Engineer: The target is the metalloendoribonuclease YbeY from jawed vertebrates: MGIVLQNLQKIVPVKRSRLRRDVETLTHIMGIQKFDLGIICVDNRKMQQINSRYRNKRSPTDVLSFPLYQDLRPGKLPCPLHKDELNLGDVFLGVEFVMSRCEEESSDLYPALTVTAAHGICHLLGFRHETEEEWNDMLQKETYILNEYNRLTGSHLVPLTKKSSQKN

The starting design is a 79-residue minibinder: ETYIQLYDRINKLARKEKDPKLYKILEKEKNKIIQFFAYDDSLPASQKVQKKLGKEVKALEKAAAKSAKAYAKKMAAAQ

Folding the sequences together gives this model.
């Protein structure tokens, strides 16, 4: 079945076919087209509610991921128990948050949503950024995915997980 | 009980469920609950819906517990 796309907000006029196509390109590059995953578009108020419950943060954010597989090694595809368990989990996209950032940066919405979705899907696959090693692994994975996306589409996307040197 | 809390309960069941028929039912319920994230949990109209969903999730928790016992018995028989 692939991508279950649900738009639960009215603030950002999201073209569902465009977002689906962009995410499908990501799943092809990542080799996960056999898996289902949820992409849920929410506004800032709903994202704030979710973020405060699960992350103890009072602000909205751009993306939150809820993996079905909790103990994946980064980059290892899960071994489903049966063919009907080909589901990676859900990615909640804060489309209002991303749109506001795009307006501030004078950047395009759909490229930003693609970068954000790639980040969220990496979390579904077990990537984290709690330690420096995990952070570097995730950055490498995102960089690979977006470089391939850029090559296929002529885009110039950069990872959401940035090389954050300890700047002093 | 909020829609987010109901979602969390279903996800916990789905992570453990080994019967493909029940797993499909859990996933369908999960996606049904997600649709209600568009609504305000605090409104009186939401309380009636949340109570109905709570009964559905409770029934699925019972079904999952029975399924887990059946699976354990099946695996013991298979060695």
């Amino acid at each position: 079945m692939g991508i279950v796309l649900q738009n639960l907000q009215k603030i950002v006029p999201v073209k569902r076919s465009r977002l689906r196509r962009d995410v499908e390109t990501l799943t092809h590059i990542m080799g996960i087209q056999k898996f289902d995953l949820g992409i849920i578009c929410v506004d800032n108020r709903k994202m704030q509610q979710i973020n405060s419950r699960y992350r103890n943060k009072r602000s909205p954010t751009d993306v939150l991921s809820f993996p079905l597989y909790q103990d994946l090694r980064p980059g290892k595809l899960p071994c489903p128990l049966h063919k009907d368990e080909l589901n990676l989990g859900d990615v909640f996209l804060g489309v209002e948050f991303v749109m506001s950032r795009c307006e501030e940066e004078s950047s395009d919405l759909y490229p930003a949503l693609t970068v954000t979705a790639a980040h969220g899907i990496c979390h579904l696959l077990g990537f984290r950024h709690e330690t420096e090693e995990e952070w570097n692994d995730m950055l490498q994975k995102e960089t690979y995915i977006l470089n391939e996306y850029n090559r296929l589409t002529g885009s110039h996307l950069v990872p959401l997980t940035k090389k954050s040197s300890q700047k002093n | 009980e909020t829609y987010i809390q109901l979602y969390d309960r279903i996800n916990k069941l789905a992570r453990k469920e080994k019967d493909p028929k029940l797993y499909k039912i859990l996933e369908k319920e999960k996606n049904k609950i997600i649709q209600f994230f568009a609504y305000d949990d605090s409104l009186p109209a939401s309380q009636k819906v949340q109570k109905k969903l709570g009964k559905e999730v409770k029934a699925l928790e019972k079904a999952a517990a029975k399924s887990a016992k059946a699976y354990a018995k099946k695996m013991a028989a298979a060695q």

How does it sit on the target?

Analyst: All structures and outcomes here are computed, with none measured in an experiment. On binder helix 1, I4 lies against the target's Q49, I50, R53 and Y54, Y7 meets target F66 and D90, and R15 reaches target L68 and Q70. On helix 2, P20, Y23, K24 and E27 follow the target loop from H82 to N87, while I34 and F37 rest on the target's strand residues I40 and F92, respectively.

Engineer: Call the best design so far the parent sequence. Would the Y23→F candidate be preferred over it for engaging the target?

Analyst: Yes, it is predicted to bind better. Losing the hydroxyl, the ring keeps target L68 and E85, leaves H82 and D84, and picks up N87. Elsewhere, binder D8 gains a salt bridge to target R53 and binder R15 a hydrogen bond to the target's P67 backbone, though binder K24 loses its bridge to target D84. The benefit may come from the whole interface settling differently. F23 is carried forward.

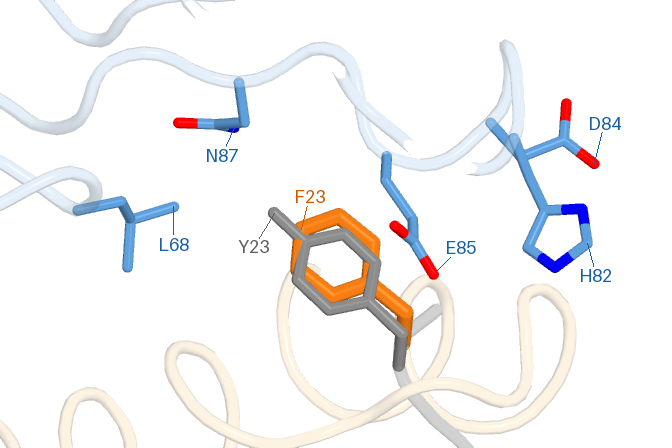
Y23→F beside target L68, H82, D84, E85 and N87, with the old side chain gray, the new one orange and target residues blue. Throughout, dashed lines are the polar contacts of just the one model drawn; some don't hold up in repeat predictions, and the text doesn't count them.

Engineer: What does F37→M do to target engagement?

Analyst: It probably strengthens it. Methionine keeps the backbone hydrogen bond to target K46 and the contact with F92, giving up L8 and I50. Binder I34 and A38 now reach target L8, and binder R15 hydrogen-bonds to target Q70. A flexible hydrophobic chain may let its neighbours fit more closely than a rigid ring does. M37 joins the parent sequence.

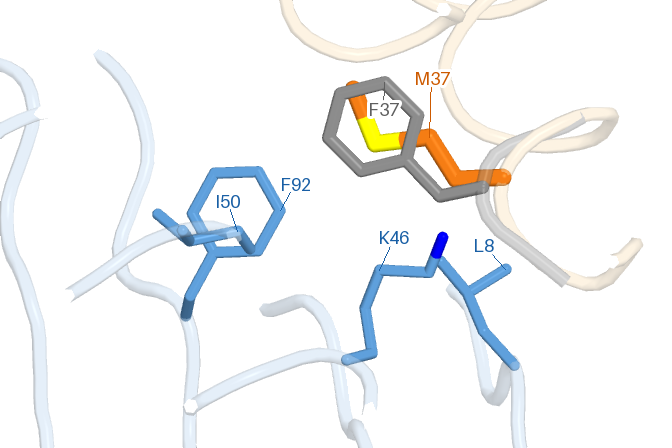
F37→M among target L8, K46, I50 and F92.

Engineer: Is R15→N harmful or helpful?

Analyst: Harmful, by the prediction. Arginine lies along target L68 and Q70, hydrogen-bonding to Q70 and the P67 backbone. Asparagine touches L68 and bonds to its backbone, but seems too short to span this loop. Binder D8 also loses its bridge to target R53. R15 stays.

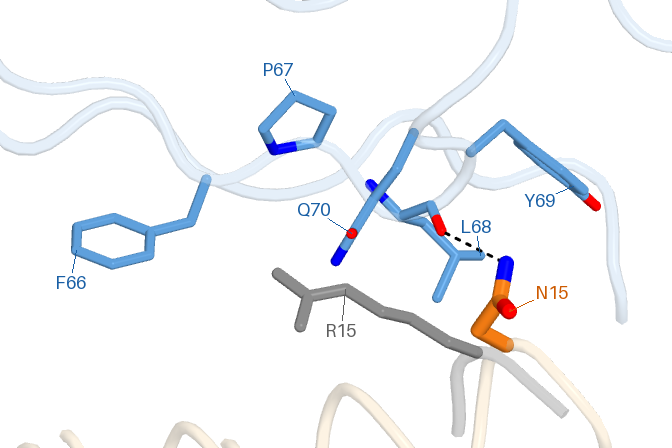
R15→N beside the target stretch from F66 to Q70.

Engineer: How would you tag D8→H + D40→N: better, worse or tie?

Analyst: Worse, by a large predicted margin. Binder D8 pairs with target R53 and hydrogen-bonds to Y54, while D40, in a binder loop, pairs with target R45. With both negative charges removed, the binder shifts: H8 lands on target L68, and N40 only grazes target R53. The lost salt bridges are a plausible cause, but this candidate cannot divide the blame. Both aspartates stay.

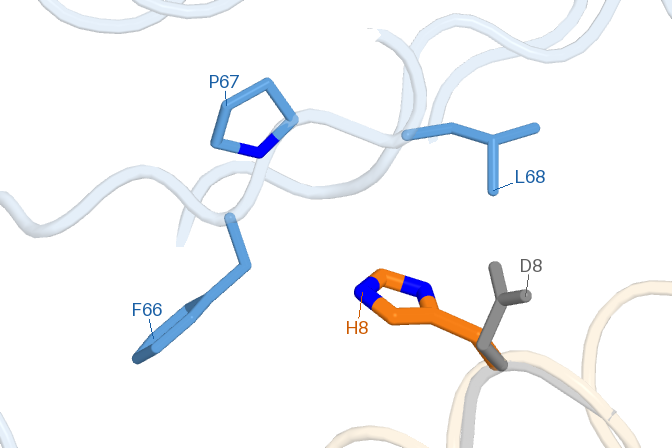
D8→H near target F66, P67 and L68, with the old binder laid onto the new pose.

Engineer: Sum up what A38→V means for binding.

Analyst: Binding is expected to be unaltered. Either side chain on helix 2 rests against target L8, so the extra bulk finds no new partner. Binder D41 loses a salt bridge to target K46 at no evident cost. The parent sequence keeps alanine.

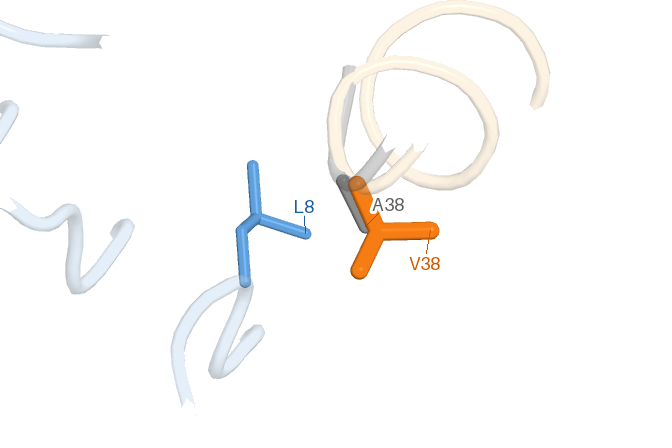
A38→V next to target L8.

Engineer: Does M37→Q + A38→V make this a better binder?

Analyst: No, it is predicted to be a far worse one. The candidate has no reliable placement, so its contacts cannot be described. Since V38 alone is tolerated, suspicion falls on Q37 or on the combination. Glutamine is about as long as methionine, but its polar amide would be a poor partner for the ring of target F92. Neither mutation is kept.

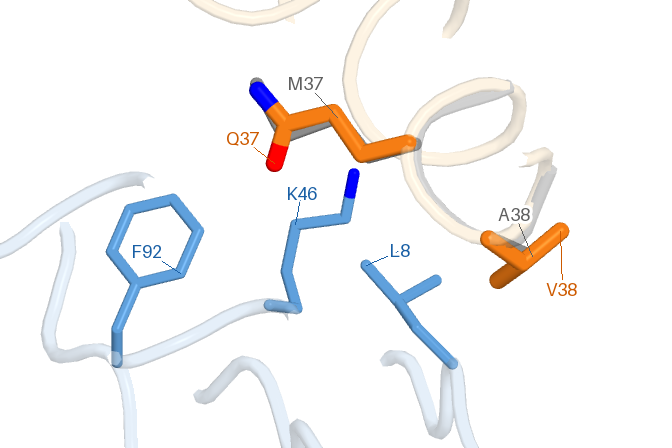
M37→Q + A38→V near target L8, K46 and F92, with the candidate laid onto the earlier design's pose.

Engineer: Would P20→S be preferred over the parent sequence?

Analyst: No, neither is predicted to bind better. Proline, early in helix 2, leans on target H82, whereas serine just brushes target D84. That proline contact appears dispensable, but with nothing gained, P20 remains.

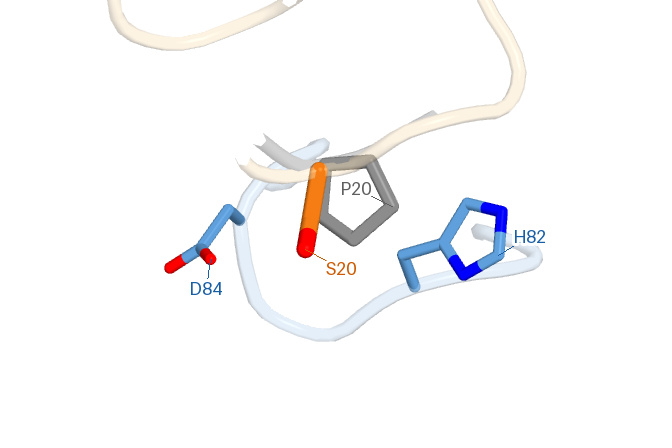
P20→S beside target H82 and D84.

Engineer: Predict the consequence of R15→V for engagement.

Analyst: Probably weaker engagement. Valine still touches target L68 and Q70, but its side chain cannot donate arginine's hydrogen bonds. Binder Y7 also loses its packing against target D90. Taken with the asparagine result, this suggests that position 15 needs both reach and hydrogen-bond donors, and arginine is retained.

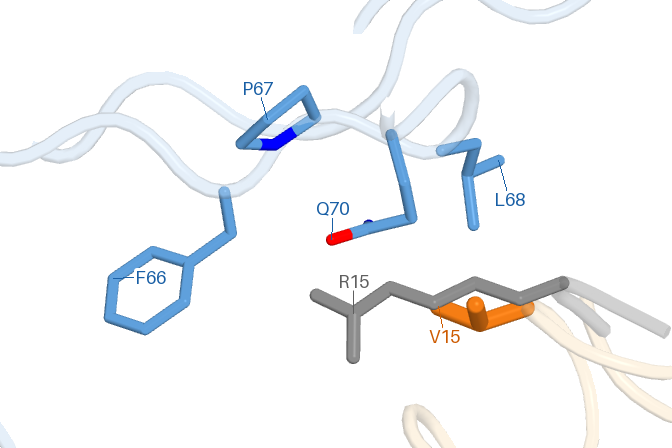
R15→V with target F66, P67, L68 and Q70.

Engineer: Does Y39→F help or harm?

Analyst: Neither, in the prediction. This binder loop residue only skims target K46, with or without its hydroxyl, so there is little to gain or lose. The bridge from binder D41 to target K46 again disappears without apparent penalty. Y39 stays.

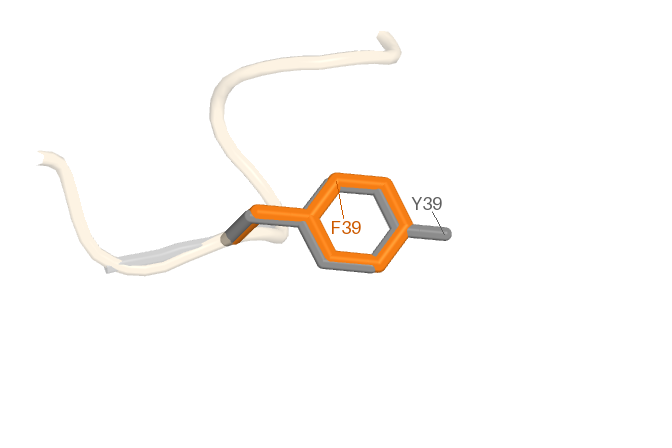
Y39→F, with no target residue close enough to be drawn.

Engineer: Is D8→H on its own better, worse or a tie?

Analyst: Far worse, as modelled. Histidine scarcely reaches target Y54, replacing neither aspartate's hydrogen bond there nor its salt bridge to target R53. A mostly neutral ring is a poor substitute for a carboxylate beside arginine. This mutation is therefore enough for a large loss without D40→N, whose own effect remains unknown. D8 stays.

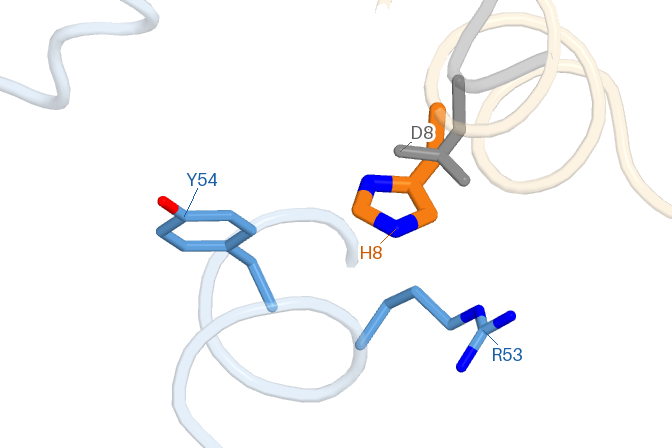
D8→H facing target R53 and Y54.

Engineer: What is the binding consequence of I34→Q + Y71→M?

Analyst: Greatly reduced binding is predicted, and no dependable pose emerges. In the parent sequence, I34 nestles against target Q6, L8 and I40, while Y71 on helix 3 hardly meets target L81. Putting an amide on that largely hydrophobic patch at position 34 is the likelier problem, though the mutations are not separated here. Both are dropped.

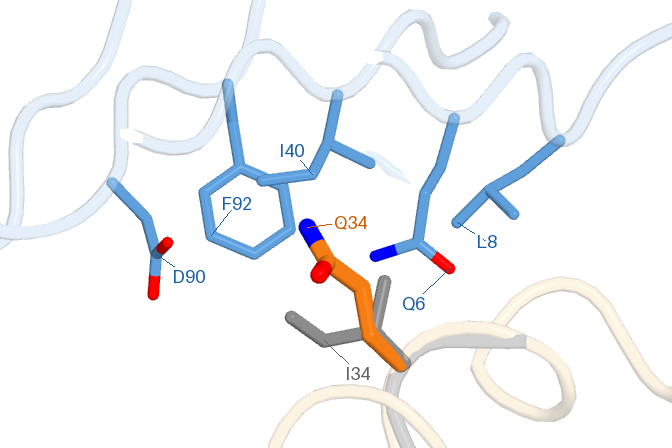
I34→Q near target Q6, L8, I40, D90 and F92, with the candidate laid onto the earlier design's pose.

Engineer: Is the binder any better with N11→R + E27→K?

Analyst: No, it is computed to be no different. N11 makes only glancing contacts, whereas R11 lies on target F66 and L68 and hydrogen-bonds to the P67 backbone. Position 27 trades a hydrogen bond to target N87 for a salt bridge to target D36. Losses elsewhere, including binder I34 against target L8, might offset these gains, but the contacts do not clearly explain the tie. The parent sequence stands.

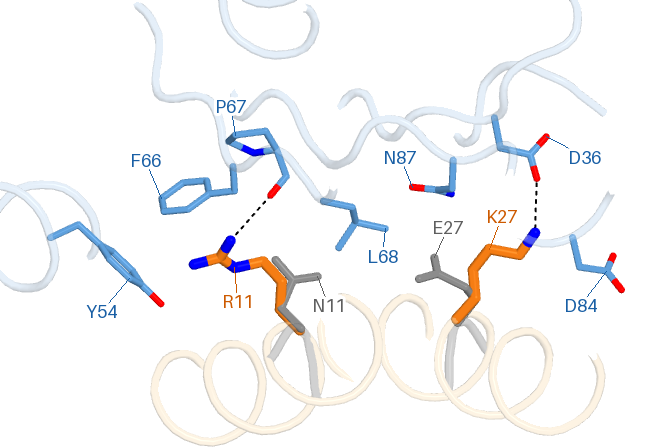
N11→R + E27→K with target residues including D36, F66, P67, L68 and N87.

Engineer: Would Q5→E be favored over the parent sequence?

Analyst: No, their predicted binding is about equal. Glutamine already lies against target R53, and glutamate adds a salt bridge to it. However, binder D8 loses its own bridge to that arginine, so the charge pair seems merely to move along helix 1. Q5 is retained.

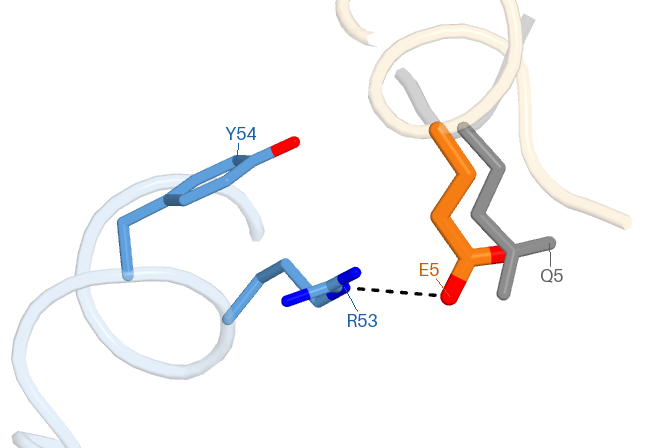
Q5→E beside target R53 and Y54.

Engineer: What should N11→R + A14→L do to engagement?

Analyst: Stronger engagement is expected. Both helix 1 positions start with only marginal contact. R11 now rests on target F66 and bonds to the P67 backbone, and L14 covers target L68, which binder F23 relinquishes. Leucine offers a hydrophobic reach that alanine lacks. Neither mutation is assessed alone, so the credit belongs to the pair, and both enter the parent sequence.

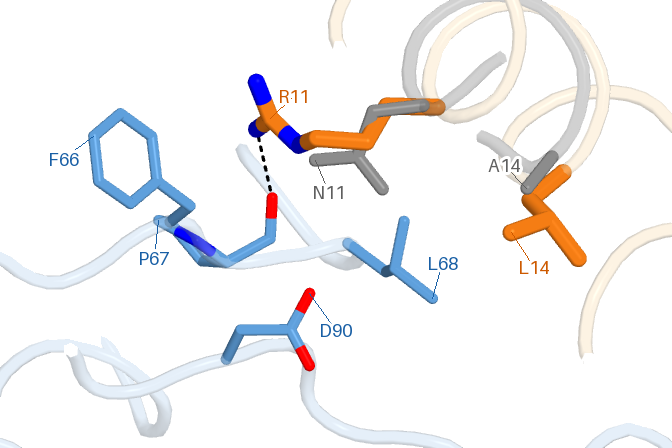
N11→R + A14→L with target F66, P67, L68 and D90.

Engineer: Is Y71→T helpful or harmful?

Analyst: Neither, going by the prediction. Neither tyrosine nor threonine holds a lasting contact with the target from this spot on helix 3, which probably explains the indifference to size. Y71 stays.

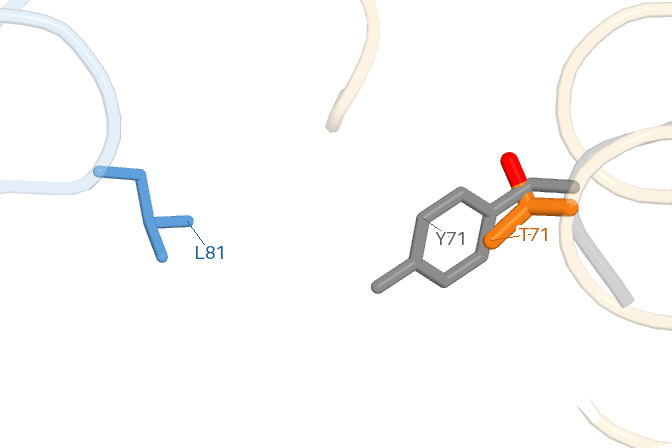
Y71→T with target L81.

Engineer: Which tag fits E27→T + Y71→M: better, worse or tie?

Analyst: A predicted tie. Threonine gives up the hydrogen bond to target N87 but also removes a negative charge close to target D36, and those effects may cancel. M71 has no stable target contact, and its tolerance here supports I34→Q as the source of the earlier loss. Neither mutation is adopted.

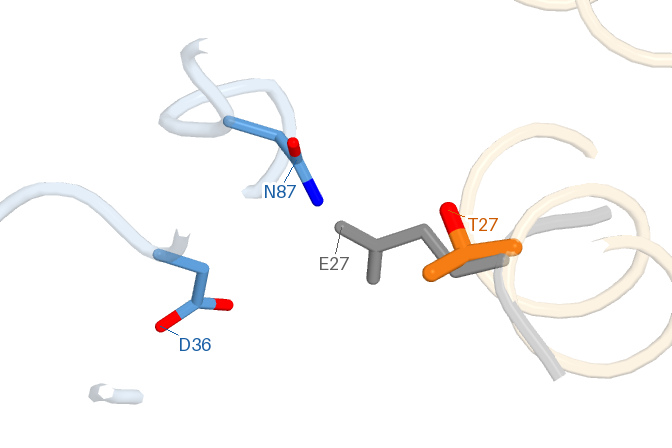
E27→T near target D36 and N87.

Engineer: Summarise the effect of D8→R + F23→H on binding.

Analyst: Reduced binding, as computed. R8 still touches target Y54, but loses the hydrogen bond and cannot pair with the likewise positive target R53. The more polar H23 keeps target E85 and lets go of N87. Either change could contribute, and the parent sequence keeps D8 and F23.

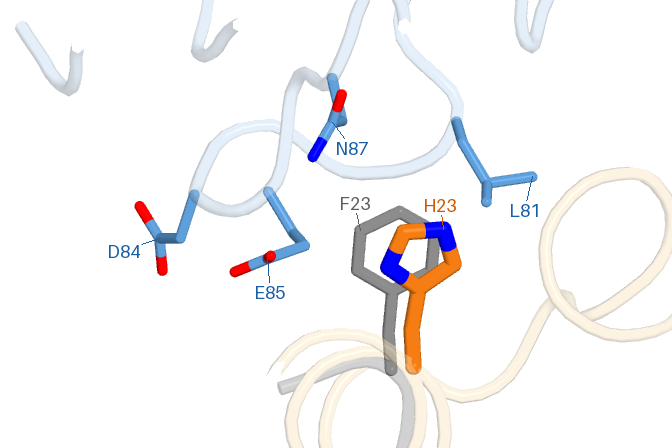
F23→H beside target L81, D84, E85 and N87.

Engineer: Does D8→E + Q35→A improve the binder?

Analyst: No, predicted binding is about the same. Glutamate preserves the salt bridge to target R53 while losing the contacts with Y54, suggesting that negative charge is what matters most at position 8. Binder residue 35 stays at the fringe of target Q6 and L8 in either form. Neither mutation is carried forward.

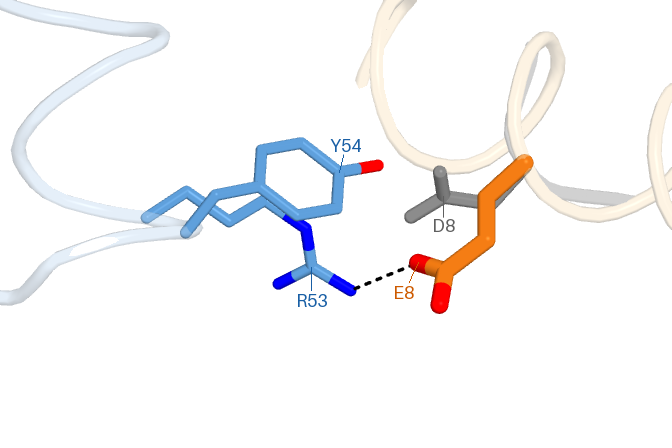
D8→E facing target R53 and Y54.

Engineer: Which design comes out best overall?

Analyst: The one carrying N11→R + A14→L + Y23→F + F37→M. It has a confidently modelled interface and is predicted to bind far better than the starting design.

Its sequence is: ETYIQLYDRIRKLLRKEKDPKLFKILEKEKNKIIQFMAYDDSLPASQKVQKKLGKEVKALEKAAAKSAKAYAKKMAAAQ

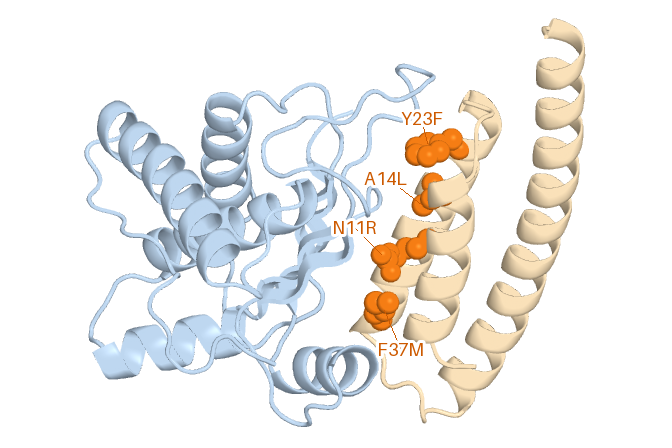
The whole final complex, with the target pale blue, the binder pale orange and the side chains that differ from the start as orange spheres.

Engineer: So what does this target want from a binder?

Analyst: On helix 1, the predictions favor an acidic residue at position 8 facing target R53, and a long hydrogen-bond donor, arginine, at 15 for the target's P67 backbone. They also favor R11 and L14 together over target F66 and L68. On helix 2, they prefer phenylalanine to tyrosine at 23 and methionine at 37 against target F92, and they appear to want a hydrophobic residue at 34 against target I40. Binder I4, Y7, K30 and D40 also line the interface, though their individual worth is untested.

Binder positions 5, 20, 27, 35, 38, 39 and 71 accept the substitutions tried in at least one candidate, without predicted gain even where a new salt bridge forms. The predictions argue against histidine at 8 and short side chains at 15. Less certainly, because the evidence comes from paired mutations, they also disfavor a positive charge at 8 and polar amides at 34 or 37.